# Designing an antibody against SdhE

The target is FAD assembly factor SdhE from Candidatus Endolissoclinum faulkneri.

Target sequence: MTKALEARKKQLRYRSTHTGSKDTELILGQFANKHLESLGESDLDKYEHLLNIEHNLLYRLITNKKIPDKELDTSVLQMLRMLTLNCIK

Starting antibody Fv, with heavy (H:) and light (L:) chains each numbered sequentially: VH: EVKLHQSGAELVNPGASVKISCKAPGYTYTGFRMEWVKQRPGHGLEWIGEIYTYDGYTNYNEKFKDKATFTADTSSNTAYMQLSSLTSDDSAVYYCAKRPRFYWGQGTTVTVSS VL: DIELTQSPSSMYASLGERVTITCKASQDTSNYMNWFQQKPGKSPKTLIYHANNLMDGVPSRFSGSGSGQDYSLIISSLEFEDMGIYYCLQKVNGIFTFGGGTKLELK

Folding the sequences together gives this model.
């Protein structure tokens, strides 16, 4: 694992717990704990892109309250949606 | 189709510098990754490097690290590439492309006078 | 060293023909392989990203396949509008590398 890839994962892990919304941070933190270390670079691109959108929009996407644009409709979003079902019971 | 908007063509003297802008339309994001690509006439595509506008992280192709400098203005969704100490080898079309899916700009032609 | 070999460098094909363009990486790219089309005087257009994901608005006759080091762009039935130069792009260890390109011309 390169130093750059490790630094990227470290930043993403930090951001997963520092989005500014407790409900979103719970879901993203669980995702990061469970999956982040095993993601390849293509999936890291997908996850990073989701973290770069506005947090209210992100929450609505991961809780199935908004239909994603095709750019956002990825396997990573589906993993987050499945995790959401387990967290919000 | 999403298209990025690049600044216009440049005709410049050897030894000068040029700064190319690339604006991404659409959402307000906290950041994005912008790739810069060179294409000389009759040649293929060559990756120059990238900037992550979230934190200003840059990653340069070693060939271009002393030639290109990336900056960004996140509030305007605009990335910049400055090319320095221009020579005839720098005459090319320069593209920006936004990750993750690679939406391309229209290209900026730089011509270094002989 | 990181290398990406695109084949063929050029080809002629007839309308309706199945066309296959290949890119072989020197290392496993973990499906980080993109395909672009460039028509004369135009910017590149993304066809396929992350090995097999078709971009919006790209006709379904285009597809991507492969894994590891070996990837292909497939045009199931060539149309006259498919003329141009095709490029692949890999990312390995933070480095992007373009293939050399394939010029596709109609017979």
């Amino acid at each position: 694992m390169t130093k750059a890839l490790e630094a990227r994962k470290k930043q993403l892990r930090y951001r997963s717990t520092h989005t500014g919304s407790k409900d979103t941070e719970l879901i993203l933190g669980q995702f990061a704990n469970k999956h982040l270390e095993s993601l390849g670079e293509s999936d890291l691109d997908k996850y990073e892109h989701l973290l770069n959108i506005e947090h209210n929009l992100l929450y609505r996407l991961i809780t199935n309250k908004k239909i994603p644009d095709k750019e956002l409709d990825t396997s990573v979003l589906q993993m987050l949606r499945m995790l959401t079902l387990n967290c919000i019971k | 189709e999403v298209k990025l908007h690049q600044s216009g063509a440049e005709l410049v003297n050897p030894g000068a510098s040029v700064k190319i802008s690339c604006k991404a339309p659409g959402y307000t994001y906290t950041g994005f990754r912008m790739e810069w690509v060179k294409q000389r006439p009759g040649h293929g595509l060559e990756w120059i490097g990238e900037i992550y506008t979230y934190d200003g992280y840059t990653n340069y192709n070693e060939k271009f690290k002393d030639k290109a400098t990336f900056t960004a203005d996140t509030s305007s969704n605009t990335a910049y590439m400055q090319l320095s100490s221009l020579t005839s080898d720098d005459s090319a079309v320069y593209y920006c492309a936004k990750r993750p899916r690679f939406y391309w700009g229209q290209g900026t032609t730089v011509t270094v006078s002989s | 060293d990181i290398e990406l070999t695109q084949s063929p460098s050029s080809m002629y094909a007839s309308l309706g023909e199945r066309v296959t363009i290949t890119c072989k990486a020197s290392q496993d790219t973990s499906n980080y392989m993109n395909w672009f089309q460039q028509k004369p005087g135009k910017s590149p257009k993304t066809l396929i990203y992350h090995a097999n994901n078709l971009m919006d608005g790209v006709p379904s006759r285009f597809s991507g396949s492969g894994s590891g080091q070996d990837y292909s762009l497939i045009i199931s039935s060539l149309e006259f509008e498919d003329m141009g130069i095709y490029y692949c792009l890999q990312k390995v260890n933070g480095i992007f590398t373009f293939g050399g390109g394939t010029k596709l011309e109609l017979k």

Every structure and change in binding here is predicted, not measured.

## Candidate 1

The starting design is our reference, and unprefixed residues belong to the target. H:Tyr29 rests against His49, Asn52 and Ile53, while H:Tyr52 hydrogen-bonds to Arg15 and Asn52 and lies against Glu48. How is binding affected by changing H:tyrosine 29 to leucine and H:tyrosine 52 to glutamine?

Prediction: Very negatively. No reliable complex emerges. Losing two aromatic surfaces may be too costly.

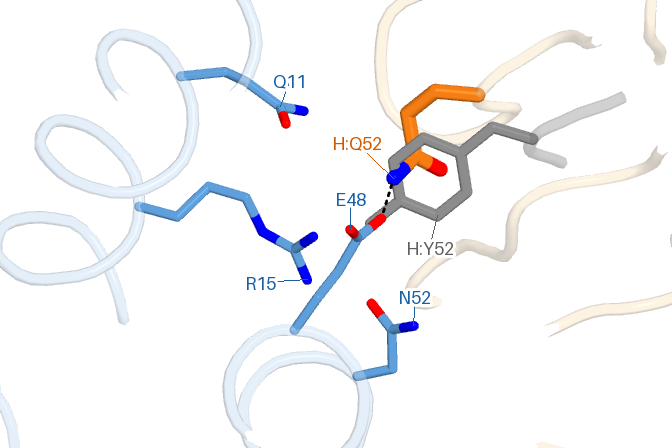
H:tyrosine 52 to glutamine near Arg15, Glu48 and Asn52, with the old side chain gray, the new one orange and target residues blue. These views use one predicted model apiece and draw its polar contacts as dashes; the text follows the consensus of the predictions, so the two can differ.

## Candidate 2

L:Ser30 grazes Ser42, and L:Lys91 forms a salt bridge with Glu41 near the like-charged Arg8. Is changing L:serine 30 to glutamate and L:lysine 91 to arginine a gain, a loss or neutral?

Prediction: A gain, and this becomes the reference. The L:Glu30 backbone hydrogen-bonds to Ser42, while L:Arg91 keeps the salt bridge. Arginine's broad charged tip may suit Glu41, though either replacement could be responsible.

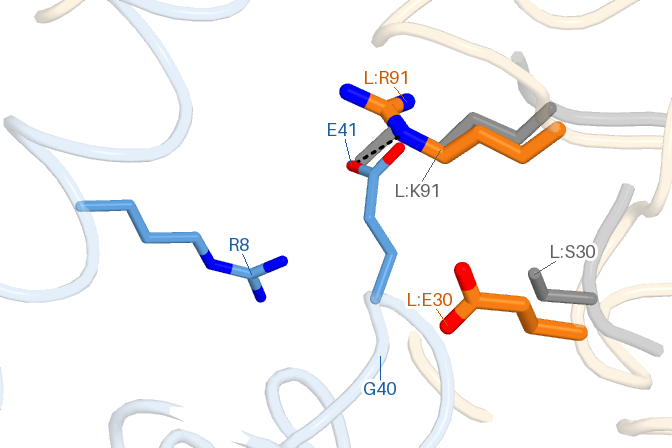
L:lysine 91 to arginine and L:serine 30 to glutamate, with Arg8 and Glu41.

## Candidate 3

The H:Gly31 backbone bonds to Asn52, H:Tyr52 links Arg15 and Asn52, and L:Asn93 brushes Met1 and Glu41. Does changing H:glycine 31 to histidine, H:tyrosine 52 to arginine and L:asparagine 93 to tyrosine weaken the interaction?

Prediction: Yes, greatly. The binder finds no convincing placement. Arginine beside Arg15 could be repelled, and the other enlarged side chains may crowd the interface.

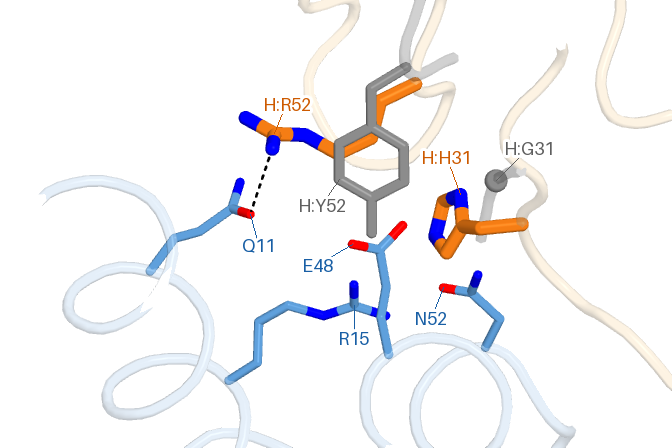
H:tyrosine 52 to arginine and H:glycine 31 to histidine, with Arg15, Glu48 and Asn52.

## Candidate 4

H:Arg33 sits near Arg8 and forms a salt bridge with Glu48, while the L:Gly94 backbone bonds to Glu41. Is binding diminished by changing H:arginine 33 to tyrosine and L:glycine 94 to asparagine?

Prediction: Yes, sharply, leaving no trustworthy structure. Tyrosine cannot supply the charge that complements Glu48, and asparagine may disturb the light-chain loop.

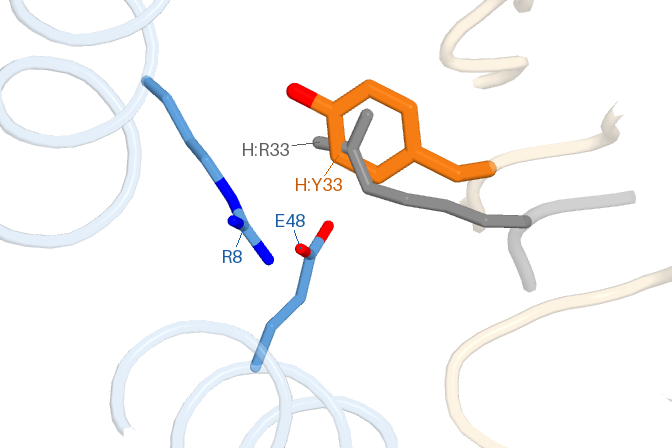
H:arginine 33 to tyrosine, with Arg8 and Glu48.

## Candidate 5

H:Tyr52 contacts Arg15, Glu48 and Asn52, and H:Arg101 forms a salt bridge with Glu71. Does changing H:tyrosine 52 to serine and H:arginine 101 to proline give tighter, looser or the same binding?

Prediction: Much looser. Serine only skims Glu48, apparently too short to make tyrosine's hydrogen bonds. Proline touches Glu71 without a salt bridge, and H:Thr30 also loses a bond to Asn52.

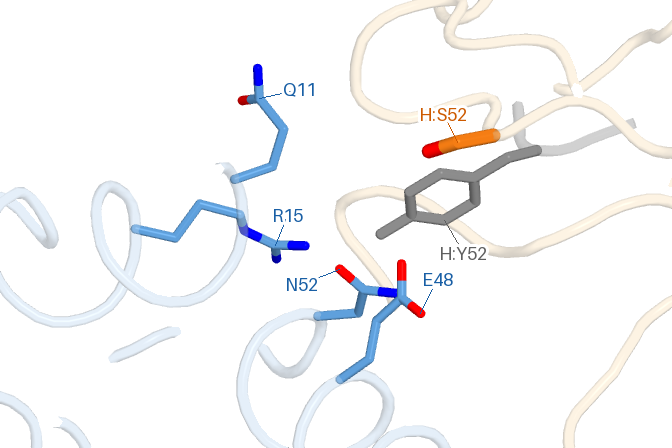
H:tyrosine 52 to serine, with Arg15, Glu48 and Asn52.

## Candidate 6

H:Arg101 pairs with Glu71, while L:Tyr32 covers Glu41, Ser42 and Asp45, hydrogen-bonding to the last. What happens to binding on changing H:arginine 101 to glycine and L:tyrosine 32 to serine?

Prediction: It suffers badly, and the complex is uncertain. Both replacements shrink side chains, probably leaving two acidic patches without partners.

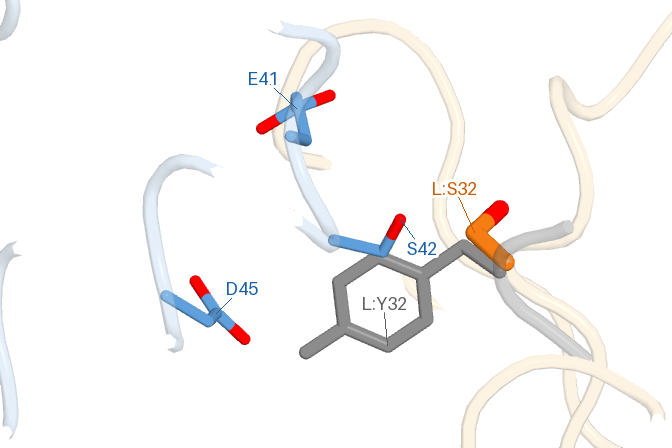
L:tyrosine 32 to serine, overlaid on the reference pose, with Glu41, Ser42 and Asp45.

## Candidate 7

H:Tyr54 lies against Gln11 and Arg15, and H:Arg99 forms a salt bridge with Asp45. Gain, loss or neutral: H:tyrosine 54 to phenylalanine with H:arginine 99 to leucine?

Prediction: A large loss, with no dependable binding arrangement. Phenylalanine keeps the ring, so removing the charge facing Asp45 is the likelier cause, though this pair cannot prove it.

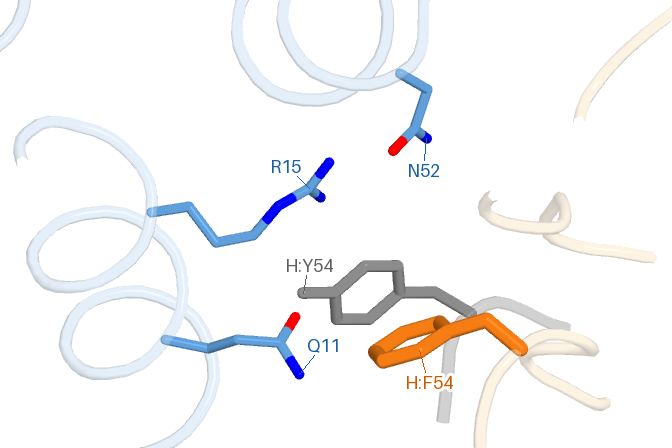
H:tyrosine 54 to phenylalanine, overlaid on the reference pose, with Gln11 and Arg15.

## Candidate 8

H:Phe32 has only glancing contact with Asn52, and H:Pro100 rests on His49. Is the interaction weakened by changing H:phenylalanine 32 to tyrosine and H:proline 100 to tyrosine?

Prediction: No, it tightens, and both replacements enter the reference. H:Tyr100 spans Asp45 and His49 and hydrogen-bonds to the Glu71 backbone. Elsewhere, L:His50 gains a bond to Asp45. H:Tyr32 remains peripheral, suggesting that the longer reach at H:100 matters more.

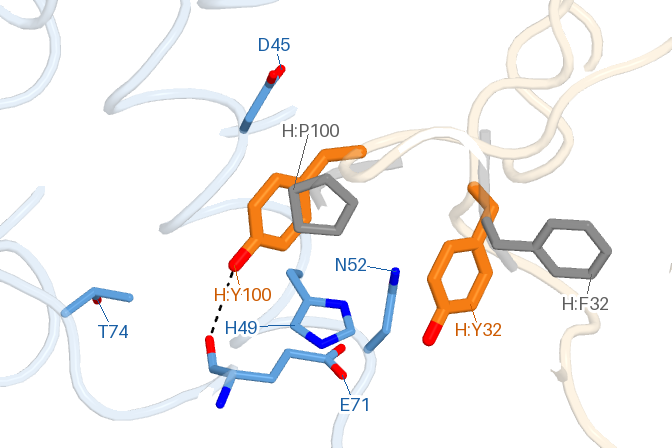
H:proline 100 to tyrosine and H:phenylalanine 32 to tyrosine, with Asp45, His49, Asn52 and Glu71.

## Candidate 9

H:Tyr54 leans on Arg15, and L:Val92 just reaches Glu41. Does binding diminish on changing H:tyrosine 54 to leucine and L:valine 92 to isoleucine?

Prediction: Yes, it diminishes. Leucine holds no lasting contact, while isoleucine stays marginal. A flat ring probably suits Arg15 better than a branched chain does.

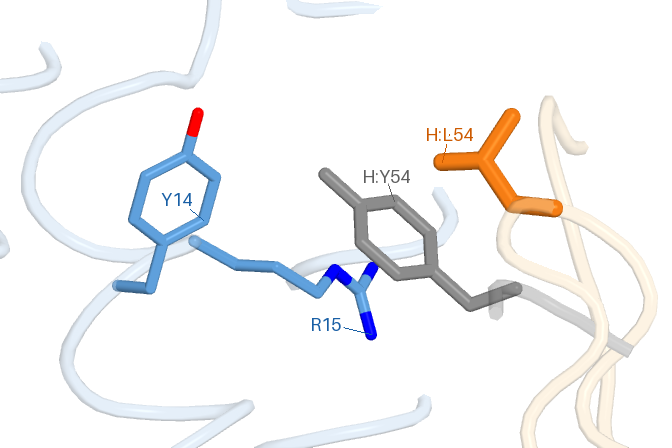
H:tyrosine 54 to leucine, with Tyr14 and Arg15.

## Candidate 10

H:Arg33 contacts Arg8, Gln11 and Glu48. H:Arg99 pairs with Asp45, to which L:His50 hydrogen-bonds while touching Ser42 and Lys46. Tighter, looser or the same: H:arginine 33 to lysine, H:arginine 99 to glutamine and L:histidine 50 to tryptophan?

Prediction: Far looser. Lysine preserves the Glu48 salt bridge but loses the Gln11 hydrogen bond. Glutamine disengages, and tryptophan touches Ser42 and Asp45 without bonding. Depriving Asp45 of two polar partners plausibly hurts.

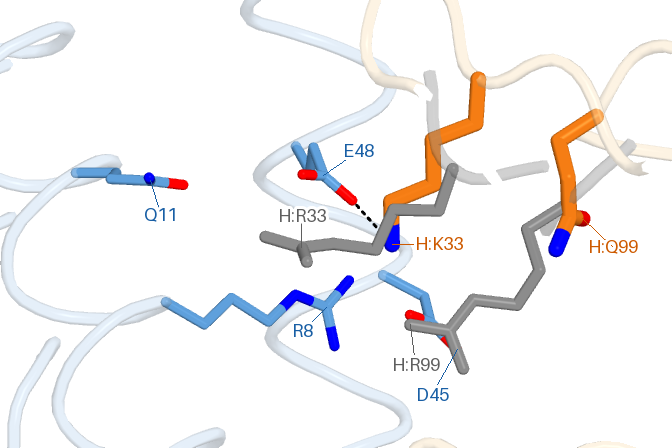
H:arginine 33 to lysine and H:arginine 99 to glutamine, with Arg8, Gln11, Asp45 and Glu48.

## Candidate 11

H:Tyr57 rests on Ala7, while H:Tyr32 and L:Val92 skim Asn52 and Glu41, respectively. How does binding respond to changing H:tyrosine 32 to phenylalanine, H:tyrosine 57 to phenylalanine and L:valine 92 to histidine?

Prediction: Positively, and all three carry into the reference. H:Phe57 covers both Ala4 and Ala7, a nonpolar patch that may prefer a ring without a hydroxyl. The other two remain marginal, but the credit cannot be divided.

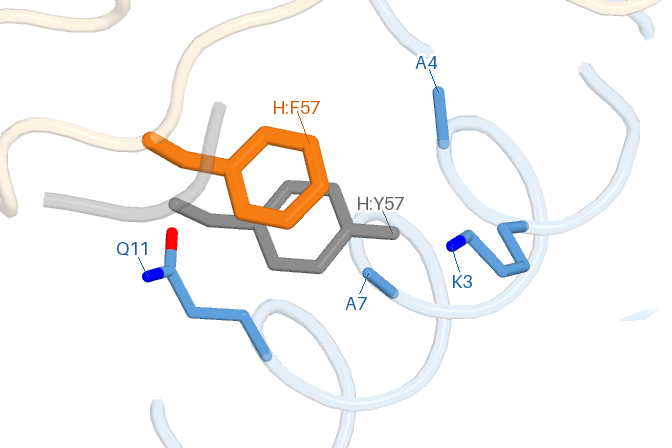
H:tyrosine 57 to phenylalanine, with Ala4 and Ala7.

## Candidate 12

H:Tyr54 contacts Gln11 and Arg15, and the L:Asn93 backbone bonds to Glu41. Would you label H:tyrosine 54 to glutamate with L:asparagine 93 to threonine a gain, a loss or neutral?

Prediction: A large loss. Glutamate makes no stable contact despite Arg15's opposite charge, again suggesting that the ring matters. The backbone bond at L:93 switches to Thr2, and H:Thr30 loses a bond to Asn52.

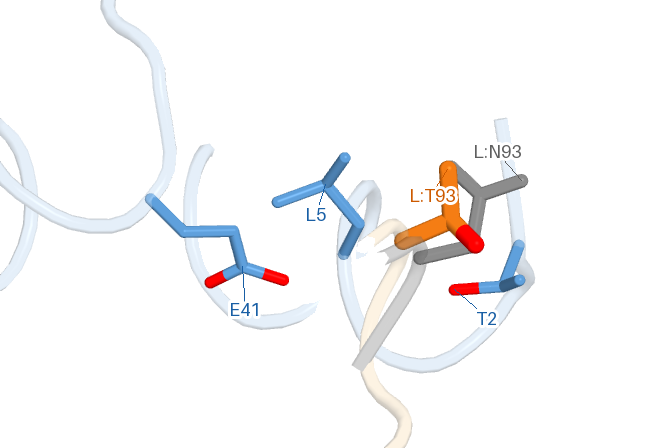
L:asparagine 93 to threonine, with Thr2, Leu5 and Glu41.

## Candidate 13

H:Thr30 bonds to Asn52 through side chain and backbone, H:Gly31 adds another backbone bond, and H:Arg33 pairs with Glu48. Does changing H:threonine 30 to leucine, H:glycine 31 to threonine and H:arginine 33 to histidine weaken the interaction?

Prediction: Yes, severely. H:Thr31 retains the backbone bond, but leucine disengages and histidine trades the salt bridge for a hydrogen bond. H:Tyr29 also leaves His49 and Ile53, suggesting that the loop loses its footing.

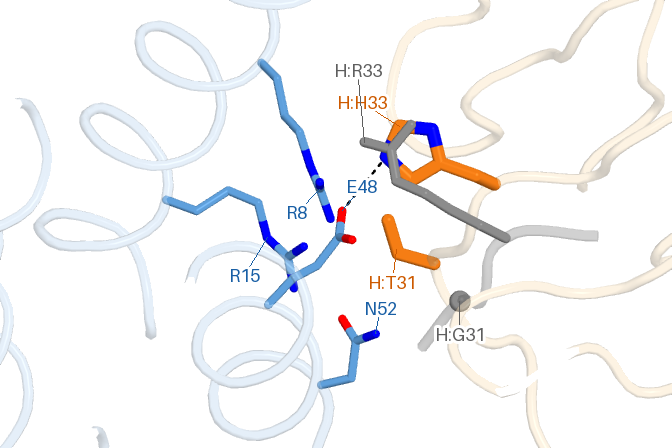
H:arginine 33 to histidine and H:glycine 31 to threonine, with Arg8, Glu48 and Asn52.

## Candidate 14

H:Thr30 bonds to Asn52, while H:Tyr100 spans Asp45, His49 and Glu71. Is binding diminished by changing H:threonine 30 to leucine and H:tyrosine 100 to lysine?

Prediction: Yes, heavily, and no credible complex forms. Leucine lacks threonine's hydroxyl, and lysine's charge may be a poor substitute for a broad ring, even among acidic residues.

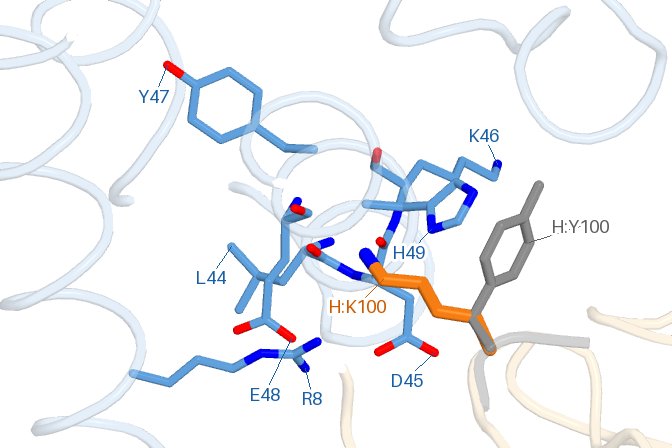
H:tyrosine 100 to lysine, overlaid on the reference pose, with Asp45, Glu48 and His49.

## Candidate 15

H:Thr30 hydrogen-bonds to Asn52, and H:Arg33 touches Arg8 and pairs with Glu48. What is the verdict on H:threonine 30 to isoleucine with H:arginine 33 to histidine: tighter, looser or the same?

Prediction: Much looser. Isoleucine touches Asn52 without bonding, and histidine offers Glu48 only a hydrogen bond. Branching alone apparently cannot stand in for threonine's hydroxyl, though the missing salt bridge could also explain the drop.

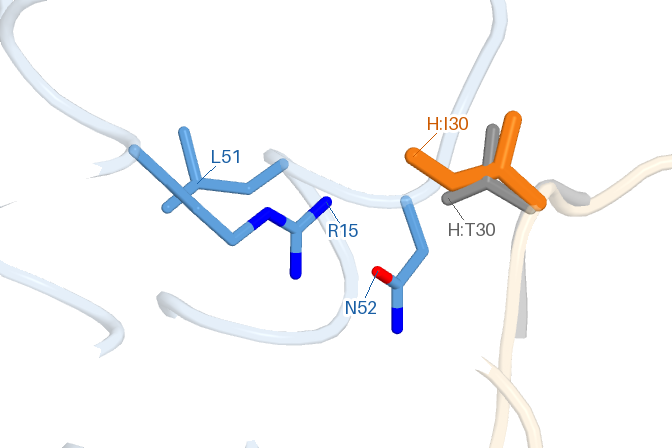
H:threonine 30 to isoleucine, with Arg15, Leu51 and Asn52.

## What SdhE wants from a binder

Candidate 11 is the best design, predicted to bind far better than the start, with a confidently modelled interface. It carries H:Phe57, H:Tyr100, L:Glu30, L:Arg91 and L:His92.

Final sequence: VH: EVKLHQSGAELVNPGASVKISCKAPGYTYTGFRMEWVKQRPGHGLEWIGEIYTYDGFTNYNEKFKDKATFTADTSSNTAYMQLSSLTSDDSAVYYCAKRYRFYWGQGTTVTVSS VL: DIELTQSPSSMYASLGERVTITCKASQDTENYMNWFQQKPGKSPKTLIYHANNLMDGVPSRFSGSGSGQDYSLIISSLEFEDMGIYYCLQRHNGIFTFGGGTKLELK

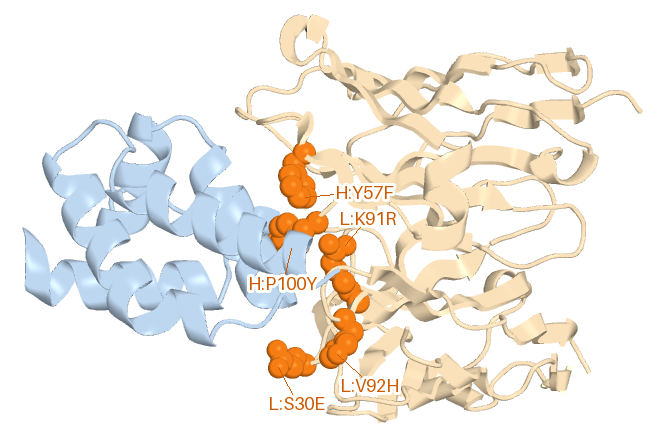
The final complex, with the target pale blue, the binder pale orange and side chains that differ from the start as orange spheres.

The predictions favor positive charges facing the target's acids: H:Arg33 at Glu48, H:Arg99 at Asp45, H:Arg101 at Glu71 and L:Arg91 at Glu41. They also favor hydrogen-bonding side chains, with H:Thr30 and H:Tyr52 at Asn52, and L:Tyr32 and L:His50 at Asp45.

Aromatic rings supply the broad contacts: H:Tyr29 and H:Tyr100 at His49, H:Tyr54 at Arg15, and H:Phe57 over Ala4 and Ala7.

Since replacements always come in groups, individual preferences remain inferences. Still, the predictions argue against neutralizing those arginines, putting a nonpolar side chain at H:30, or exchanging the contacting rings for small, aliphatic or charged residues.